Interviewer: The target is the flagellar export chaperone FlgN from a Phycisphaerae bacterium: MEAEKFSSARLIKLLRQQRDLYHSLHELSQRQRTLVCGDQPELLLRVLSERRRLVTRLAQINEQLAPCRQDWAGVYQGLSPECQQTAAGLLEEINRTLQSILRADQEDGALLSARKDSMAANLSGLGGGQAVNTAYGACAAEAGSADLSG

The starting minibinder is: MSKEELKEKKEMLKEIKELDKGSEEWEQAVIALFLRILRFLFSIMVAGIKGDDEDSEEELEELEKIIKELKKLMK

Predicted complex (target, then binder):
Amino acid sequence: MEAEKFSSARLIKLLRQQRDLYHSLHELSQRQRTLVCGDQPELLLRVLSERRRLVTRLAQINEQLAPCRQDWAGVYQGLSPECQQTAAGLLEEINRTLQSILRADQEDGALLSARKDSMAANLSGLGGGQAVNTAYGACAAEAGSADLSG
Amino acid sequence: MSKEELKEKKEMLKEIKELDKGSEEWEQAVIALFLRILRFLFSIMVAGIKGDDEDSEEELEELEKIIKELKKLMK
Repeated sequence: MEAEKFSSARLIKLLRQQRDLYHSLHELSQRQRTLVCGDQPELLLRVLSERRRLVTRLAQINEQLAPCRQDWAGVYQGLSPECQQTAAGLLEEINRTLQSILRADQEDGALLSARKDSMAANLSGLGGGQAVNTAYGACAAEAGSADLSG
Repeated sequence: MSKEELKEKKEMLKEIKELDKGSEEWEQAVIALFLRILRFLFSIMVAGIKGDDEDSEEELEELEKIIKELKKLMK
């Protein structure tokens, strides 16, 4: 156990670990995009699960940073100028990479929703014939009856 | 972080609990909430470098609770 709660070397190590994990996560986001529009749900789920594993590791490292956040101004001002420059660069890179990941995730979420809406619309349209409508579109057939009256 | 943004994250957590664990939607929603919280925590550190005053410790405590809940859900 260190004599001080948080050394500058430990801070930089944790930030570098975070930076590297965010880069890996960003690569998985690129792979995820190609699978979101594809017909390979098992591969998509594998990528999502790997991303969740990385996020769990990020959360664990983030917990180790929590003491620094409680008095971040004091911790930062206590660093040497070289450590300040290194920490600031790492934080800026992490912030930029995380913003890119979040934007990609939001776009992928929209694509997944659109795909599900398209599948629901296709299922509703399967009942073009009378016999098929009985199995799938009882509610739709009732609404169509009302229109025929008019 | 505003109280509205914190409420939104609590709503996202409730929605995650309604999803089928392990589904594509569940995996995406869990990751999205985690990453949004992590980004906020890093933004505090970036703002602190610039000398900006920012957040209440109450907000940080509530976000830590959400992280704990998410970790339980992911096991």

Designer: All structures and binding changes here are computed predictions, not laboratory measurements.

Interviewer: What happens with E25M, L35P and I49F, all in binder helix 2?

Designer: The design ranks far worse than the start. Originally, binder Glu25 pairs with target Lys116, Leu35 sits among target leucines and Val55, and Ile49 meets target Trp72, Tyr76 and Ala88. The variant has no reliable placement. Proline probably disrupts the helix, though its effect isn't isolated.

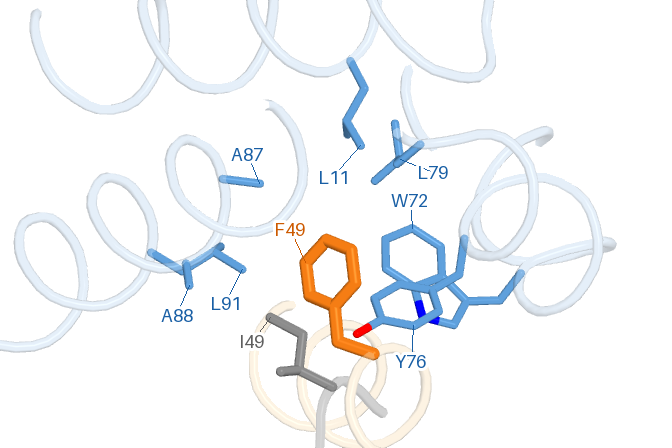
I49F near target Trp72 and Tyr76, with the old side chain gray, the new one orange and target residues blue. In every panel, a dashed line is a polar contact in that particular model; the text goes by what most predictions agree on, which may be fewer bonds.

Interviewer: And L35F, F42I and G48A in the same helix?

Designer: They are predicted to destabilize the complex. The binder sits differently: Phe35 moves to target Leu112, Ala48 lies by target Ala59 and Asn62, and position 42 trades a largely hydrophobic pocket for target Asp105. The reshaped side chains may fit the original site poorly.

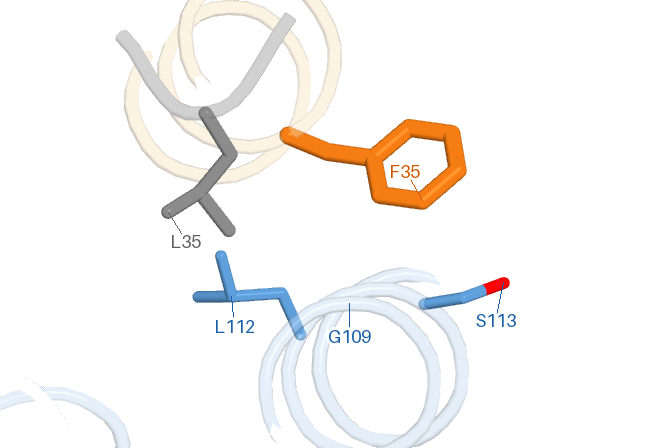
L35F near target Gly109, Leu112 and Ser113, with the old binder overlaid on the new pose.

Interviewer: How about E25Q, A32L and L38Y?

Designer: That ranks far worse, and the binder shifts again. Gln25 loses the salt bridge, Leu32 only grazes target Lys116, and position 38 leaves target Asn62 for Gln32 and Arg51. The added bulk may be hard to accommodate.

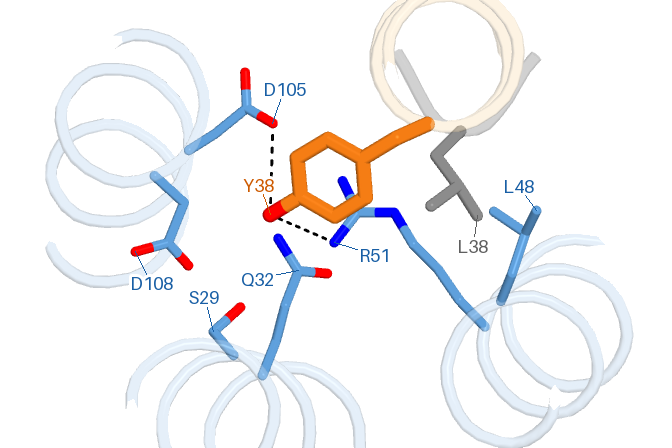
L38Y near target Gln32 and Arg51, with the old binder overlaid on the new pose.

Interviewer: What do L35D and L38N do with M74D in helix 3?

Designer: They are predicted to destabilize the complex greatly, leaving no trustworthy arrangement. Three hydrophobic side chains turn polar, including Met74, which lay against target Arg52 and Thr56. Burying Asp35's charge among target leucines would probably be costly.

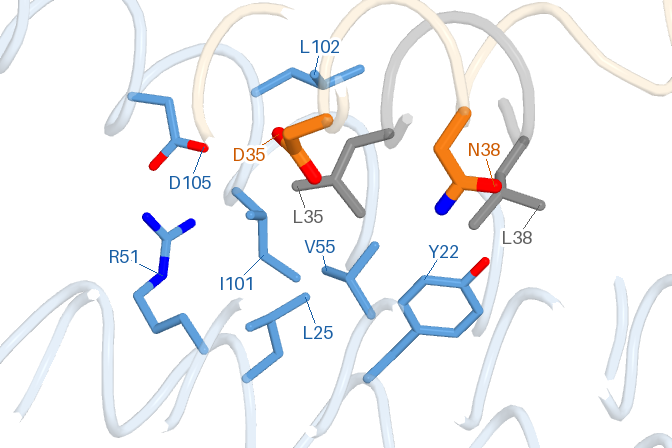
L35D and L38N near target Tyr22, Val55 and Leu102, with the variant overlaid on the earlier pose.

Interviewer: And L35V, L38I and M74G at those positions?

Designer: This ranks worse. In an altered pose, Val35 meets target Leu112, Ile38 meets target Gln32, Leu48 and Asp105, and Gly74 makes little contact. All three new residues favor helices less than the originals, which may contribute.

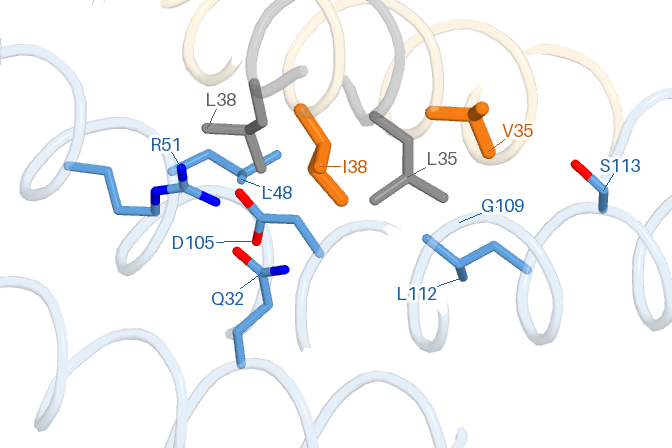
L35V and L38I near target Gln32, Leu48 and Leu112, with the old binder overlaid on the new pose.

Interviewer: What about K71R in helix 3?

Designer: It ranks about the same. Arginine keeps the salt bridge to target Glu63 and adds contact with Ala59, so either positive side chain seems to serve. Lys71 stays.

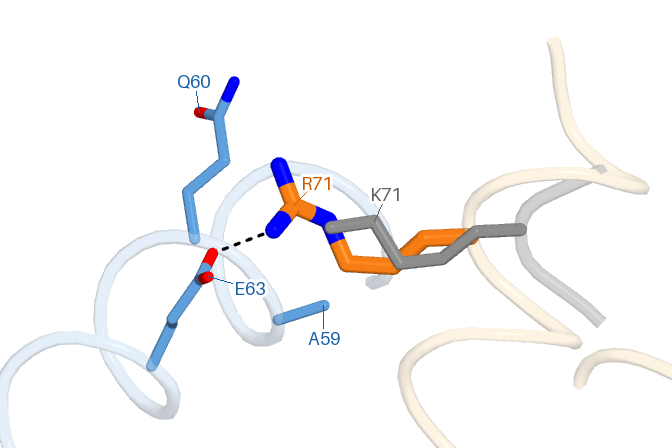
K71R near target Ala59, Gln60 and Glu63.

Interviewer: How do E27Y, I31V and M45V fare along helix 2?

Designer: They rank far worse, with no dependable pose. Binder Glu27 had paired with target Arg52, Ile31 had nestled against target Leu48, Arg51 and Arg52, and Met45 had reached target Arg69, Trp72 and Leu91. Removing a charge and shortening two side chains plausibly loosens several anchors at once.

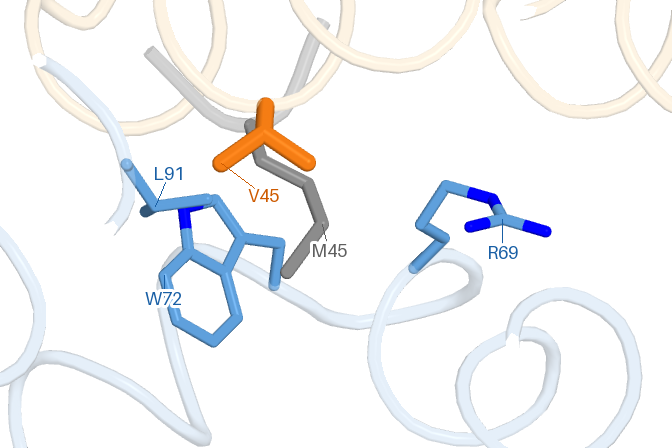
M45V near target Arg69, Trp72 and Leu91, with the variant overlaid on the earlier pose.

Interviewer: And E25H alone?

Designer: The predicted stability is essentially unchanged. Histidine gives up the salt bridge to target Lys116 and finds no lasting partner, suggesting that this bridge contributes little.

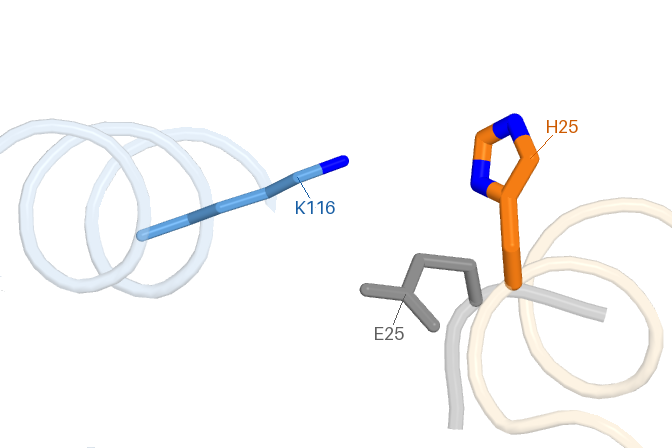
E25H near target Lys116.

Interviewer: What does I49V do?

Designer: It ranks about level, so the start remains the best design so far. The smaller valine loses target Trp72 but keeps Tyr76 and Ala88, while binder Lys71 gains target Ala59. A little trimming seems tolerable here.

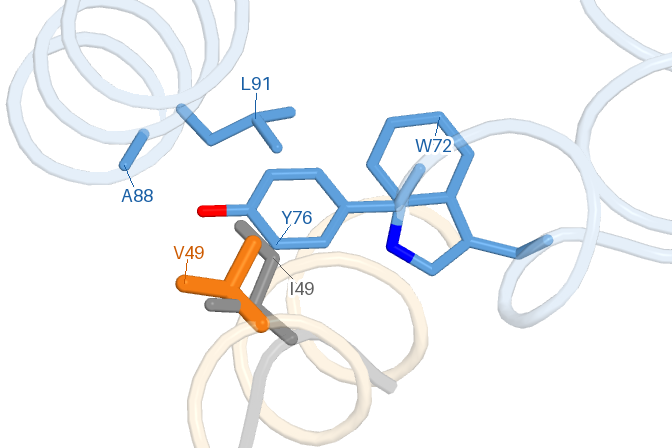
I49V near target Trp72, Tyr76 and Ala88.

Interviewer: What about A32T in helix 2?

Designer: It is predicted to stabilize the complex and is carried forward. Alanine only brushed target Leu102, whereas threonine hydrogen-bonds to target Asp105. Giving that carboxylate a hydroxyl partner likely explains the gain, though binder Glu24 also picks up contact with target Leu45.

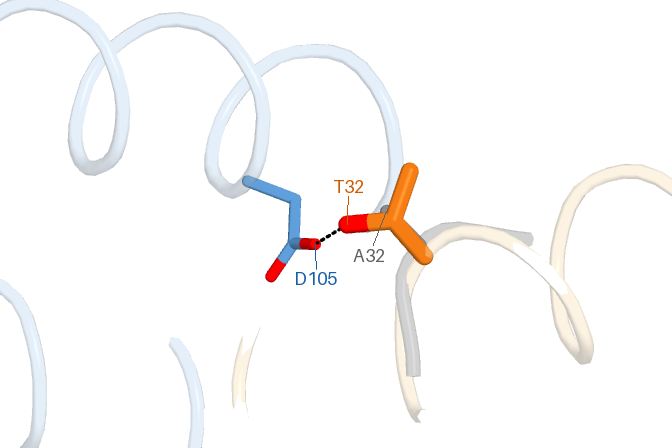
A32T near target Asp105.

Interviewer: And adding K9Q in helix 1?

Designer: The ranking holds about steady against the A32T design. Neither lysine nor glutamine consistently touches the target, and the substitution isn't kept.

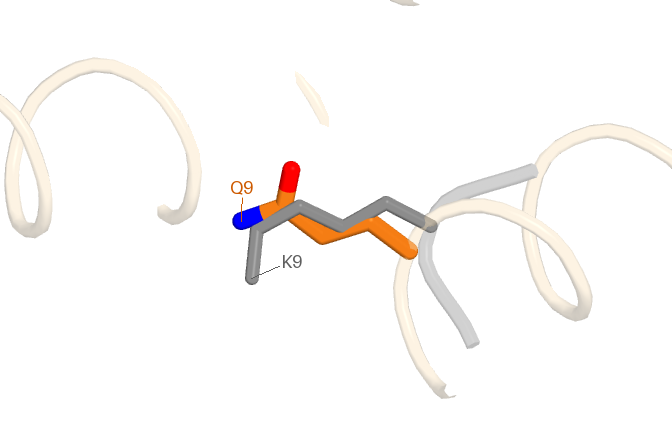
K9Q, with no target residue close enough to draw.

Interviewer: How about Q28F, L35T and L41Q in helix 2?

Designer: The design ranks better, and all three join A32T in the best design so far. Binder Gln28 had hydrogen-bonded to target Gln32 and Asp105; Phe28 instead lies across target Asp105, Asp108, Gly109 and Leu112, where glycine plausibly leaves room for a ring. Thr35 keeps target Leu102 but loses Val55 and Leu98. Position 41 swaps contact with target Arg69 for a hydrogen bond to Asn62.

Nearby, binder Leu38 moves from target Asn62 to Val55, and binder Phe42 from target Gln18 and Tyr22 to Asn95 and Leu98. No single substitution can take the credit.

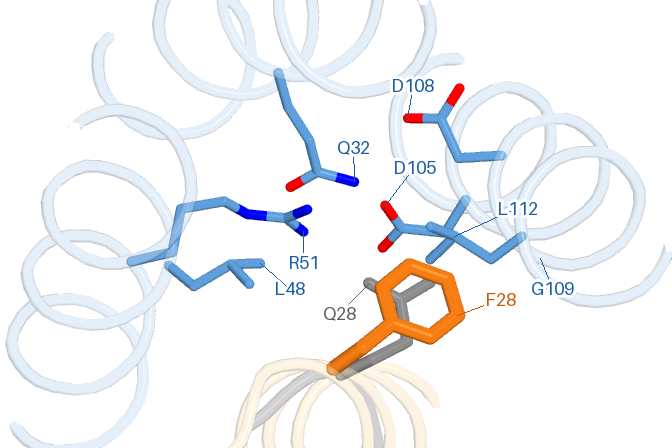
Q28F near target Asp105, Asp108, Gly109 and Leu112.

Interviewer: What happens with K71P?

Designer: It is predicted to destabilize the complex. The salt bridge to target Glu63 disappears, and new contacts from binder Phe34 and Ile67 to target Thr56 and Ala59 don't compensate. Since arginine was tolerated, the cause could be the lost charge, proline distorting helix 3, or both.

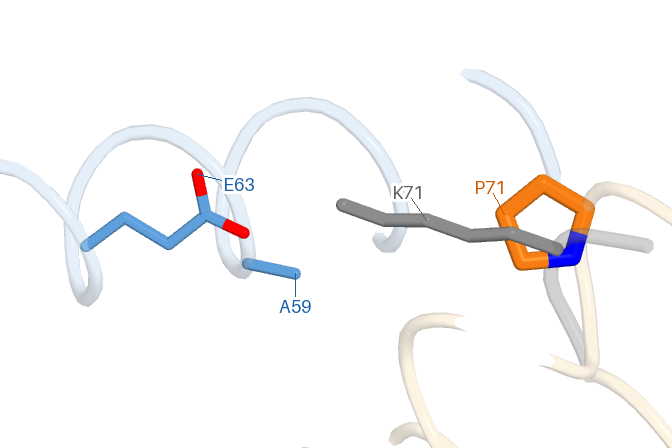
K71P near target Ala59 and Glu63.

Interviewer: And E24Y and E25Q in helix 2, with L60H in helix 3?

Designer: Together they rank worse. Tyr24 rests on target Leu45 and Leu48, but the salt bridges to target Arg115 and Lys116 are gone, and His60 loses leucine's contact with target Arg69. Because E25H was neutral earlier, positions 24 and 60 are the likelier causes.

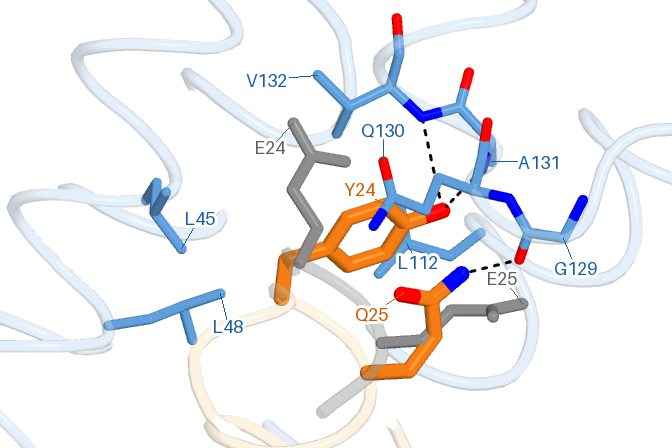
E24Y and E25Q near target Leu45, Leu48 and Leu112.

Interviewer: What about E27M, F42V and K71E?

Designer: A large destabilization is predicted. Met27 still touches target Leu48 and Arg52 but cannot form a salt bridge, and binder Trp26 and Val30 lose that arginine too. Val42 no longer reaches target Leu91, and Glu71 cannot pair with target Glu63. Lost charge pairing and thinner hydrophobic contact may both matter.

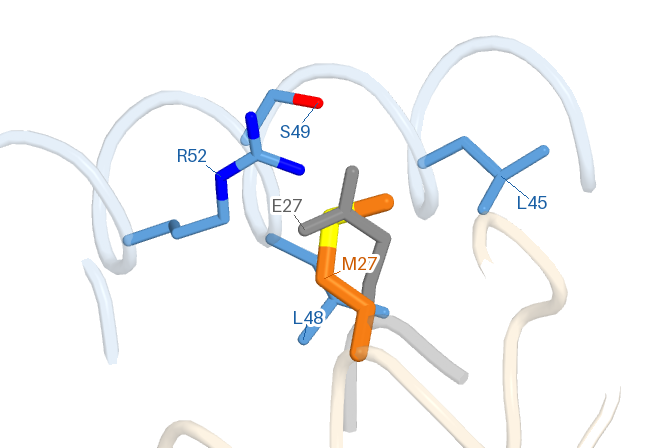
E27M near target Leu48, Ser49 and Arg52.

Interviewer: How do E27D, F34W and M74R fare?

Designer: They rank worse than the best design so far. Asp27 preserves the bridge to target Arg52, and Trp34 covers target Val55 and Ala59 as phenylalanine did. Arg74, however, puts a positive charge beside target Arg52, where methionine had rested. Repulsion is a plausible cause, although contacts also shift along binder helix 2.

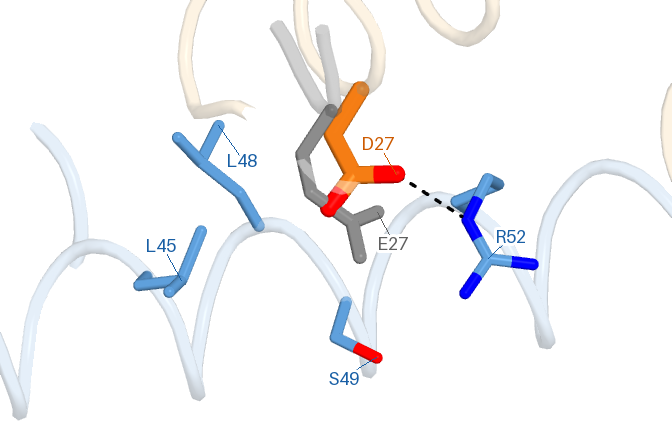
E27D near target Leu48, Ser49 and Arg52.

Interviewer: Which design is best overall?

Designer: The one carrying Q28F, A32T, L35T and L41Q. It ranks far better than the start, with a confidently predicted interface. Its sequence is: MSKEELKEKKEMLKEIKELDKGSEEWEFAVITLFTRILRFQFSIMVAGIKGDDEDSEEELEELEKIIKELKKLMK

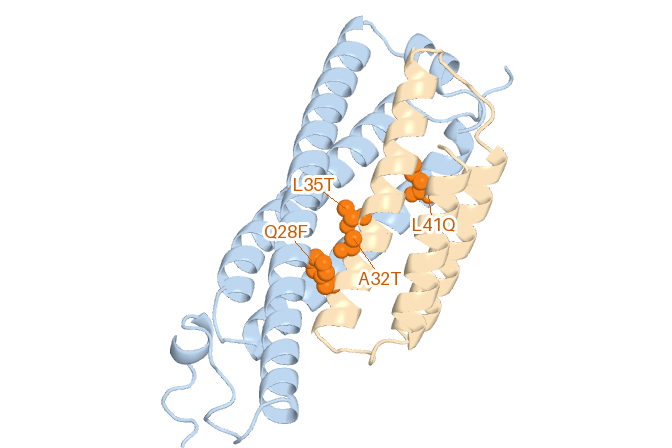
The final complex, with the target pale blue, the binder pale orange and side chains that differ from the start as orange spheres.

Interviewer: What does this target want from a binder?

Designer: The predictions favor a mostly hydrophobic face on binder helix 2: Phe28 over target Gly109 and Leu112, Ile31 against target Leu48, Phe34 and Leu38 around target Val55, Phe42 among target Leu91, Ile94 and Leu98, and Met45 and Ile49 by target Trp72.

Some polar residues fit alongside: binder Thr35 by target Leu102, and binder Gln41 bonding to target Asn62. Binder Thr32 helps when introduced, though its hydrogen bond isn't among the final contacts.

The favored charges are complementary, with acids at binder 24, 27 and 64 facing target Arg115, Arg52 and Arg69, and lysine or arginine at binder 71 facing target Glu63. Binder position 25 tolerates histidine, and 49 tolerates valine.

The predictions disfavor proline in the contacting helices and, less certainly because these substitutions came in groups, a negative charge at binder 35, a positive one at 74, and shorter side chains at 31, 42 and 45.